Mutating a nanobody against an Arm DNA-binding domain-containing protein

The target was an Arm DNA-binding domain-containing protein from an unclassified Algoriphagus.

Target sequence: MSSATELPLKMYRTKYVLKNPSKKTGIGKIAIEIYFSRDGKRERMYLPTGEEIPEKFWLNGVISKSYPQKGSLFRRLEEKLFELKQKLYQWEKELGFLTVDLIKTKLAE

Starting nanobody, numbered sequentially along the chain: QVQLQESGGGLVQAGGSLRLSCAASGSEYEIGFMGWYRQAPGKQREFVAISGFTSTNYAGSVKGRFTISRDNAKNTVYLQMNSLEPEDTAVYYCNVQQLGAEYWGQGTQVTVSA

Folding the sequences together gives this model.
């Protein structure tokens, strides 16, 4: 018997990424990346947040201090991540494990 | 970068109350998630409570007895634990999440005697 088992949320990681900045406006869409590592298999999926930012204010996952809406954008993003993590927690409890396919199925319901 | 200072643990008789505190420092952003997990001897670490900016969630085993709150000006989260039972005996860990990163406190012991 192993001495410790990680919490279900330790089987995956999340981060914000900026997707496809427009060449005309520089505006990209912020998504949440979920990274899974299970049984030697590595998978990623991306979920839209509905938020946008000019790429010049996006510094490798960090919102520039000079962005006027930094505080409000940060709060909205963190609330969306909170909601996502609560769903992932509940689904893992219900199903016993999580995969990209299971999450896609649950989100489509 | 984010540093956590927990306090408030101790020994208490069943039916009693304790209030845990956890102060976060070293961040230029407001802390998005602040919460508590616990680990009893020989068991897995389990979720207790978490607070986002506007929402909270509780483990079923503590709902109605524990209340999480936060003081955003101090980046401090509190766990008010009422009607304590011996089964609540554990090391309680502060957990802070910001921009996808997790930070953990060193833990504070809570012991509930019969």
């Amino acid at each position: 018997m192993s001495s410790a088992t990680e919490l279900p949320l330790k089987m995956y990681r999340t981060k914000y990424v900026l997707k496809n900045p427009s060449k005309k406006t520089g505006i990209g869409k912020i998504a949440i990346e979920i990274y899974f590592s299970r049984d030697g298999k590595r998978e990623r999926m991306y979920l839209p947040t509905g938020e946008e930012i000019p790429e010049k204010f996006w510094l490798n996952g960090v919102i520039s201090k000079s962005y006027p809406q930094k505080g409000s954008l940060f709060r909205r993003l963190e609330e969306k991540l909170f909601e996502l993590k609560q769903k992932l927690y509940q689904w893992e409890k219900e199903l016993g494990f999580l995969t990209v396919d299971l999450i896609k199925t649950k989100l489509a319901e | 970068q984010v540093q956590l200072q927990e306090s408030g643990g101790g020994l208490v008789q069943a039916g009693g109350s304790l209030r845990l505190s956890c102060a976060a420092s070293g961040s230029e952003y407001e802390i998005g998630f602040m919460g508590w997990y616990r680990q009893a001897p020989g068991k897995q670490r389990e979720f207790v409570a978490i607070s986002g900016f506007t929402s909270t969630n509780y483990a079923g085993s503590v709902k109605g007895r524990f209340t999480i709150s936060r003081d955003n000006a101090k980046n401090t989260v509190y766990l008010q634990m009422n009607s304590l039972e011996p089964e609540d005996t554990a090391v309680y860990y502060c957990n802070v999440q910001q921009l996808g990163a997790e930070y953990w406190g060193q833990g504070t012991q809570v012991t509930v005697s019969a």

All structures and statements about binding here are predictions, and none has been checked by experiment.

Round 1 tested G32K in the nanobody's CDR1, and the modelled interaction got weaker. Gly32 had made only glancing contact with Phe74 and Glu78 on a target helix. With lysine there, the complex could not be modelled with confidence. A positive charge near a glutamate looks attractive, but a long side chain may not have fitted where glycine had none.

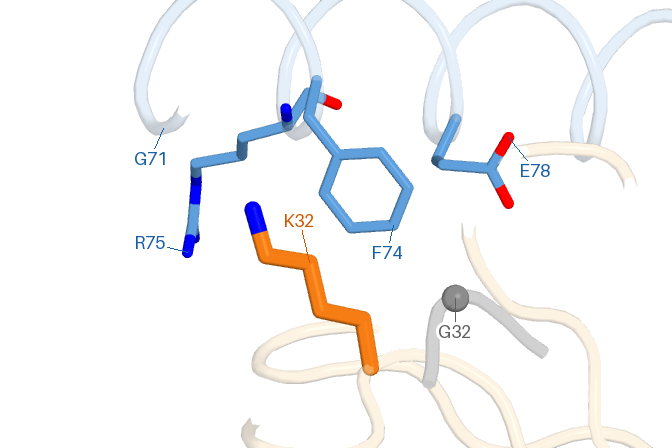
G32K near target Phe74 and Glu78, with the old side chain in gray, the new one in orange and target residues in blue. These views use one predicted model apiece and draw its polar contacts as dashes; the text follows the consensus of the predictions, so the two can differ.

Round 2 combined Y29S and G32D in CDR1, and the pair scored below the starting design. The nanobody's Tyr29 had rested against target Val62, Lys70 and Phe74 and hydrogen-bonded to the backbone of Ile63. Serine removed the aromatic ring, while aspartate put a negative charge near target Glu78. Either could have done harm, and no reliable binding geometry emerged to distinguish them.

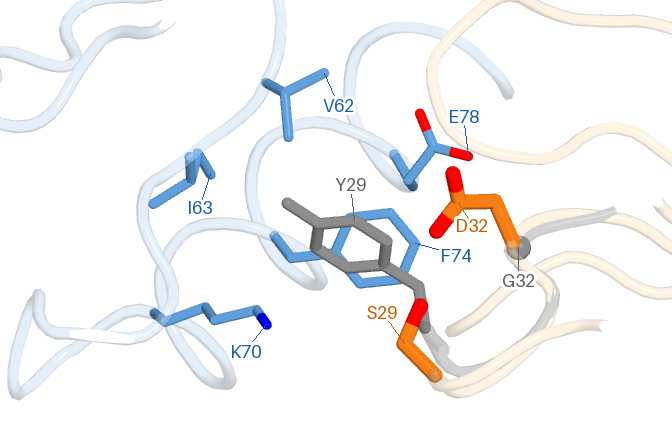
Y29S and G32D, overlaid on the earlier design's pose, with target Val62, Ile63, Lys70, Phe74 and Glu78.

In round 3, the CDR2 mutation F53W was predicted to diminish binding. Phe53 had lain across target Phe74, Arg75, Glu78 and Glu79, with its backbone hydrogen-bonded to Glu79. Tryptophan kept the aromatic character, yet the variant's placement was uncertain. Its larger double ring may have been a poor match for this stretch of helix.

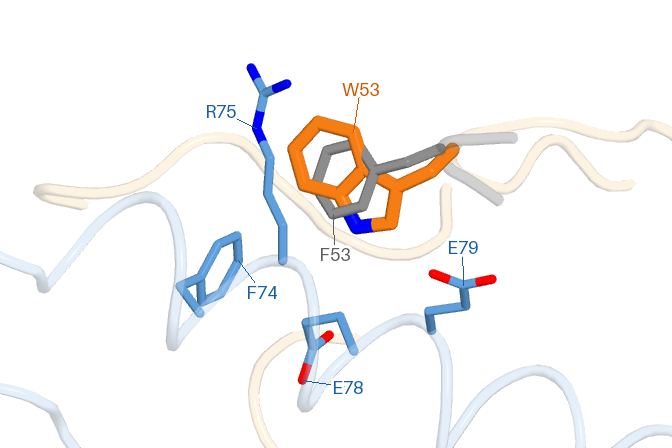
F53W beside target Phe74, Arg75, Glu78 and Glu79.

Round 4 paired F33R in CDR1 with A101V in CDR3, giving a design inferior by the score. Phe33 had covered target Leu81 and Phe82, whereas Ala101 had no consistent partner. The variant could not be placed reliably. Putting a charge on a hydrophobic patch was a plausible cause, although the valine could also have contributed.

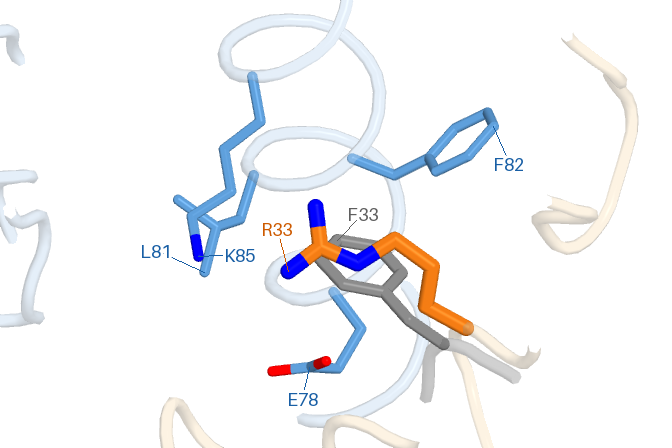
F33R with target Glu78, Leu81, Phe82 and Lys85.

Round 5 tried F53R, which scored below the starting design. Arginine might have paired with target Glu78 or Glu79, but it also brought a like charge toward Arg75 and gave up the ring that met Phe74. No dependable arrangement was found. Taken with round 3, this suggested that the site favored the particular size and shape of phenylalanine.

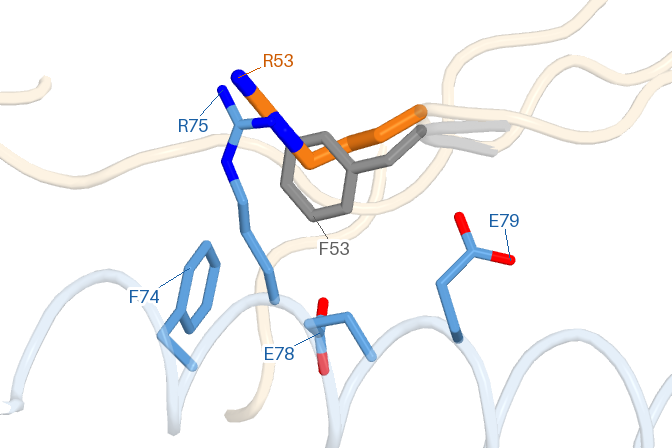
F53R, overlaid on the earlier design's pose, with target Phe74, Arg75, Glu78 and Glu79.

With F33W in round 6, the modelled interaction became weaker. Phenylalanine's contacts with target Leu81 and Phe82 gave way to an uncertain complex. Since tryptophan is also aromatic and largely hydrophobic, those properties alone were apparently insufficient at position 33, and shape probably mattered as well.

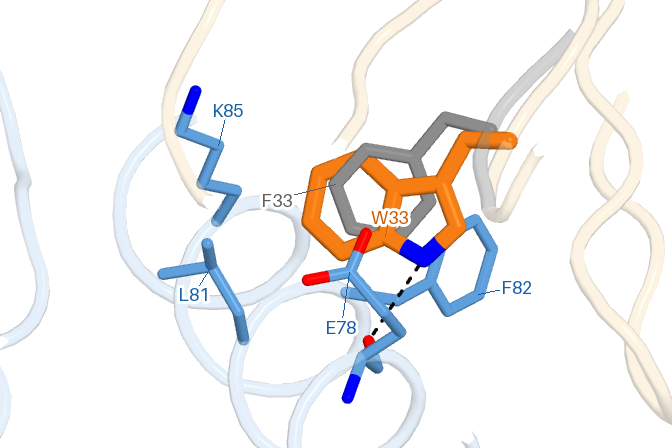
F33W among target Glu78, Leu81, Phe82 and Lys85.

Round 7 introduced S55R in CDR2 and left predicted binding about the same. Ser55 had touched target Phe82. Arginine kept that contact and formed a salt bridge with Glu83, while the nanobody's Phe33 gained contact with Lys85. The cost of desolvating the charges and restraining a flexible side chain may have cancelled the benefit. The starting design remained the running best.

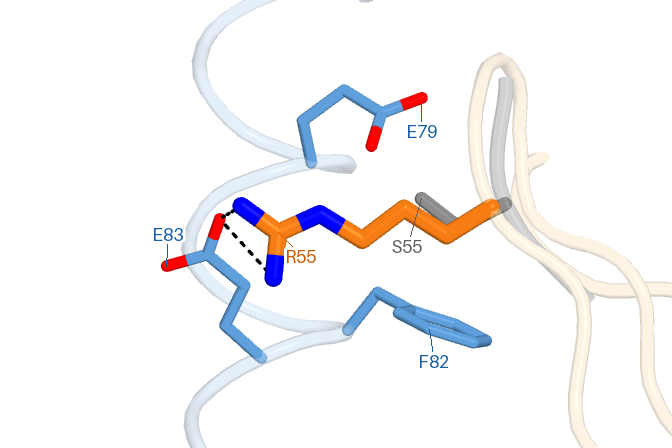
S55R with target Glu79, Phe82 and Glu83.

Round 8 brought together E28D in CDR1 and G100N in CDR3, and the modelled interaction got much stronger. The shorter Asp28 preserved the salt bridge to target Lys65 and also nestled against that residue. Gly100 had only grazed target Thr14, but Asn100 met Lys15, Tyr16 and Gly61 and hydrogen-bonded to the backbone of Tyr16. A small amide is well suited to reaching backbone groups along a strand.

Elsewhere, the nanobody's Leu99 gained contact with target Val62 and Ile63, and its Phe33 with Glu78, while its Glu102 lost a salt bridge to Lys10. The contacts pointed toward Asn100 as the larger contributor, but neither mutation was tested alone. Both were carried forward in the new running best.

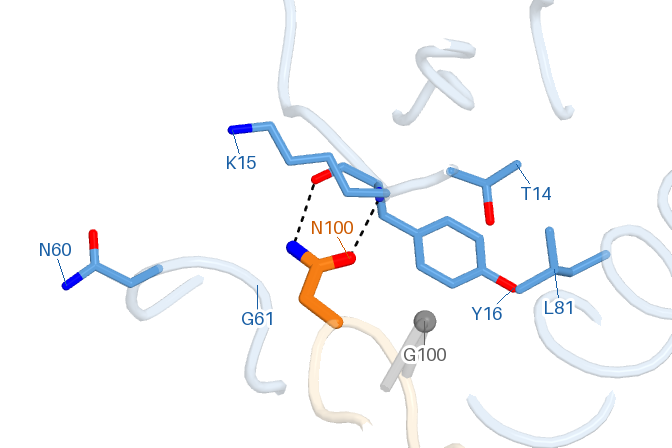
G100N with target Thr14, Lys15, Tyr16, Asn60 and Gly61.

In round 9, G32N was inferior to the running best by the score. Asparagine made firmer contact with target Phe74 than glycine had, but the nanobody shifted. Its Glu30 gained contact with Phe74, and the backbone of its Phe53 hydrogen-bonded to Glu78. However, Asp28 lost its hold on target Lys65, and Tyr29 lost its hydrogen bond to Ile63. Making room for even a modest side chain seemed to disturb the neighboring CDR1 contacts.

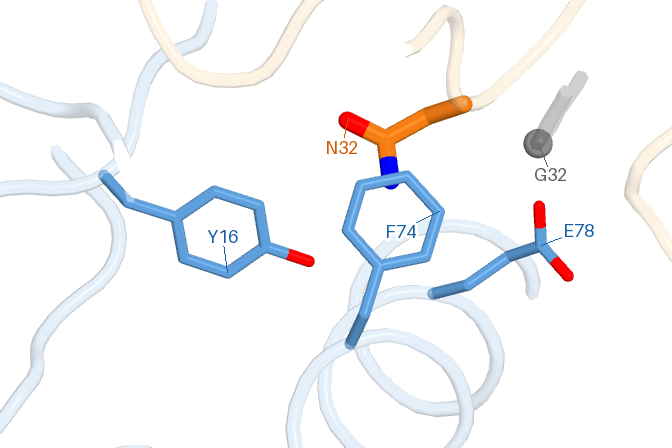
G32N with target Tyr16, Phe74 and Glu78.

Round 10 combined G32K with I50L in CDR2 and was predicted to diminish binding sharply. Lys32 lay against target Glu78 and formed a salt bridge with Glu79, while Leu50 did not maintain isoleucine's contact with Phe82. The nanobody moved, gaining a hydrogen bond from Asn100 to the backbone of target Asn60 but separating Asp28 from Lys65 and Phe53 from Phe74. The mutations shared the outcome, although the movement resembled round 9 and again suggested crowding at position 32.

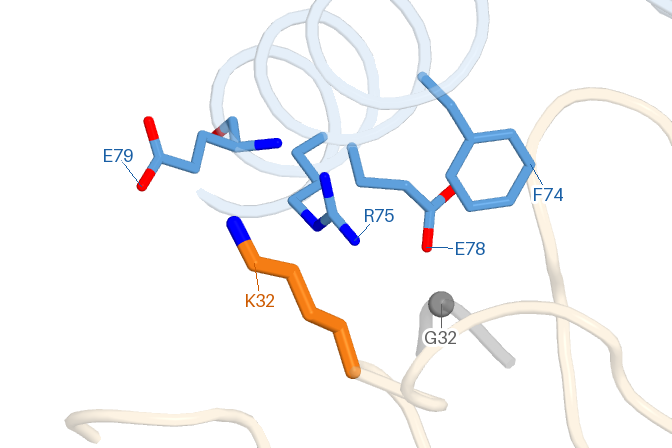
G32K with target Phe74, Arg75, Glu78 and Glu79.

N100M, tested in round 11, scored far below the running best. Asn100 had sat against target Lys15, Tyr16 and Gly61 and hydrogen-bonded to the Tyr16 backbone. With methionine, the binding geometry became unreliable. Its longer, nonpolar side chain lacks the amide, which supported the inference that this site wanted a compact polar group of the right reach.

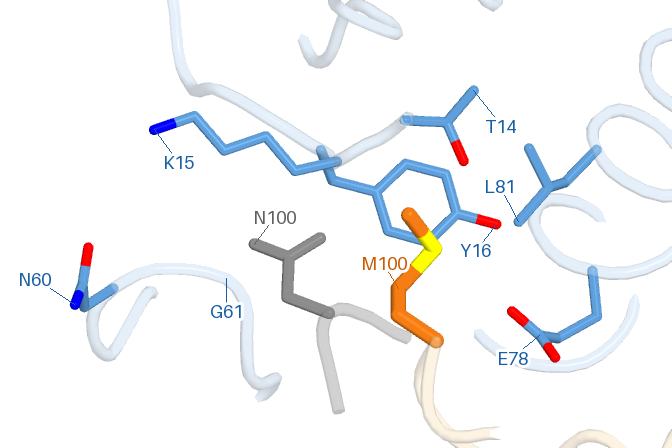
N100M with target Lys15, Tyr16, Asn60 and Gly61.

Round 12 made the CDR3 mutation L99G, which was predicted to boost binding. Leu99 had touched target Tyr16, Gly61, Val62, Ile63 and Phe74. Glycine gave up all of these and kept only the backbone hydrogen bond to Glu78, and the neighboring Asn100 lost contact with target Gly61. The contacts did not explain the gain. Glycine may have relieved crowding or allowed a more comfortable loop conformation. L99G joined the running best.

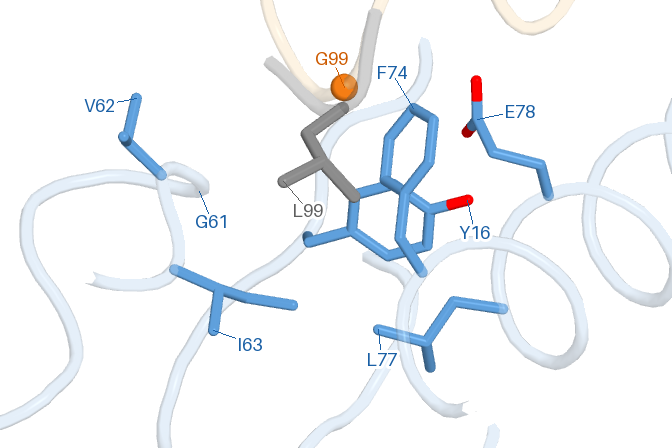
L99G with target Tyr16, Gly61, Val62, Ile63, Phe74 and Glu78.

In round 13, I50F made the modelled interaction weaker. Phenylalanine touched target Phe82 as isoleucine had, and the nanobody's Phe33 lost contact with Leu81. The added ring found no new partner and may have crowded the side chains already gathered around Phe82.

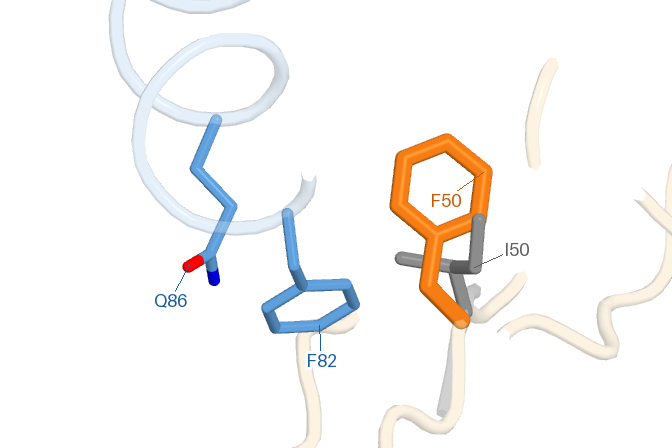
I50F near target Phe82 and Gln86.

Round 14 joined S55Y with G99K, and the result was far inferior by the score. Ser55 had rested on target Phe82, and Gly99 had held Glu78 through its backbone. The variant yielded no trustworthy complex. Restoring bulk at position 99 might have undone the benefit of glycine, but tyrosine might equally have been awkward at position 55, even though the more flexible arginine had been tolerated.

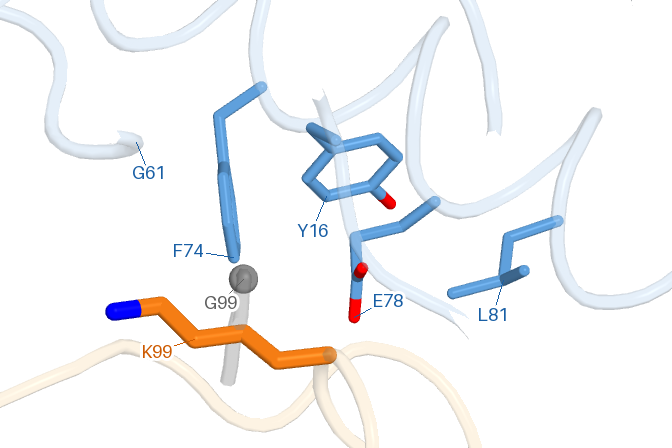
G99K with target Tyr16, Gly61, Phe74, Glu78 and Leu81.

G32R and N100T came together in round 15 and scored far below the running best. In that design, Asn100 touched target Lys15 and Tyr16 and hydrogen-bonded to the backbones of both Tyr16 and Asn60. Threonine is polar, but it is shorter and branched and may have been unable to span them. Arginine meanwhile placed a large side chain where Gly32 had skimmed target Phe74 and Glu78. The variant's position was uncertain, and the two effects could not be separated.

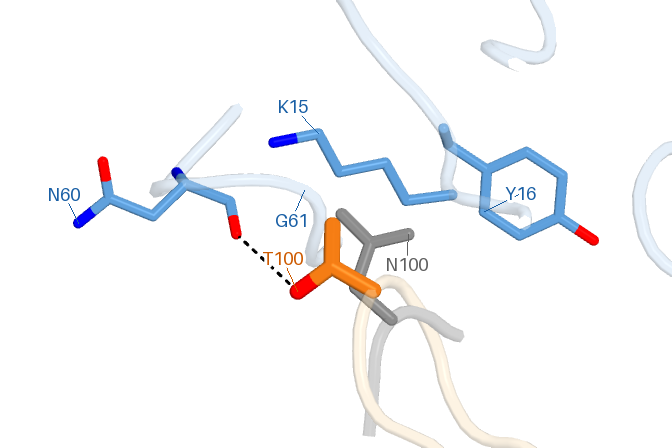
N100T with target Lys15, Tyr16, Asn60 and Gly61.

Round 16 tried I50G, and the modelled interaction got stronger. Isoleucine's contact with target Phe82 dwindled to a faint one, and the nanobody's Phe33 lost contact with Glu78 and Leu81. These losses did not account for the improvement. Considered alongside the phenylalanine and leucine variants, the result suggested that free space or backbone flexibility was worth more here than a hydrophobic side chain. I50G was kept in the running best.

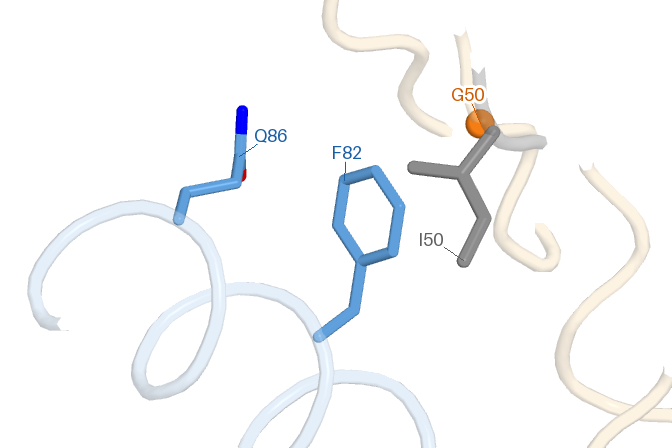
I50G near target Phe82 and Gln86.

In round 17, A101T was predicted to diminish binding. Neither alanine nor threonine made lasting contact with the target, but the backbone hydrogen bond from Gly99 to target Glu78 disappeared. The branched side chain may have altered the conformation of CDR3, an effect that valine could also have had in round 4. Alanine was retained.

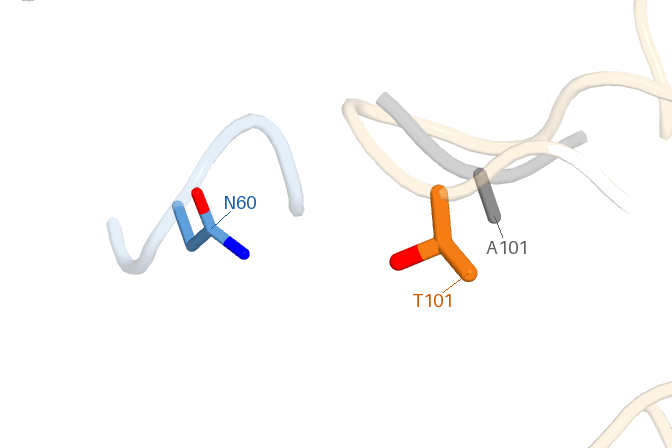
A101T near target Asn60.

The best design overall came from round 16 and carried E28D, I50G, L99G and G100N. It scored far above the starting nanobody, and its interface was predicted with confidence.

Final sequence: QVQLQESGGGLVQAGGSLRLSCAASGSDYEIGFMGWYRQAPGKQREFVAGSGFTSTNYAGSVKGRFTISRDNAKNTVYLQMNSLEPEDTAVYYCNVQQGNAEYWGQGTQVTVSA

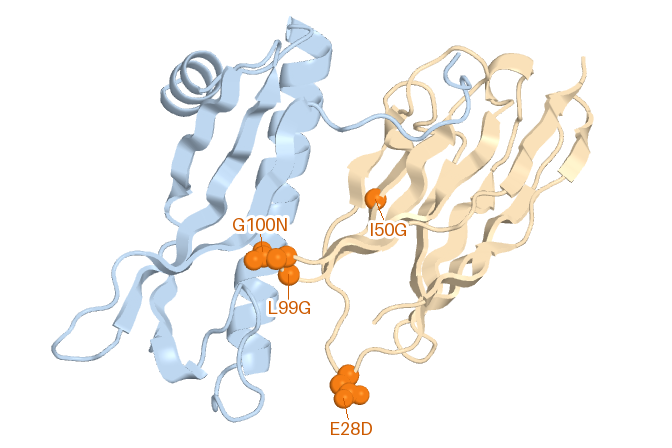
The whole final complex, with the target in pale blue, the nanobody in pale orange and the side chains that differ from the start as orange spheres.

The predictions favored a binder that covered the target's helical face with moderately sized rings: Phe53 against Phe74, Arg75 and Glu78, Phe33 against Phe82, and the framework's Phe47 against Tyr89. In CDR3, they favored asparagine at position 100, hydrogen-bonded to the backbones of target Tyr16 and Asn60, beside a glycine at 99 whose backbone held Glu78. Acidic binder residues met basic target residues, pairing Asp28 with Lys65, Glu30 with Arg75 and, in the final model, Glu102 once more with Lys10. The binder's Asn57 and Gln97 hydrogen-bonded to target Gln86 and Lys85, and its Tyr29 rested on Lys65. Several of these positions were never mutated, so their importance was inferred from contacts alone.

The predictions also favored leaving room, with glycine at binder positions 32, 50 and 99 and alanine at 101. They argued against any of the side chains tried at 32, tryptophan at 33 or 53, arginine at 53, phenylalanine at 50, methionine at 100 and threonine at 101. New salt bridges to target Glu79 or Glu83 came with no predicted gain, and a close fit appeared to matter more than additional contacts.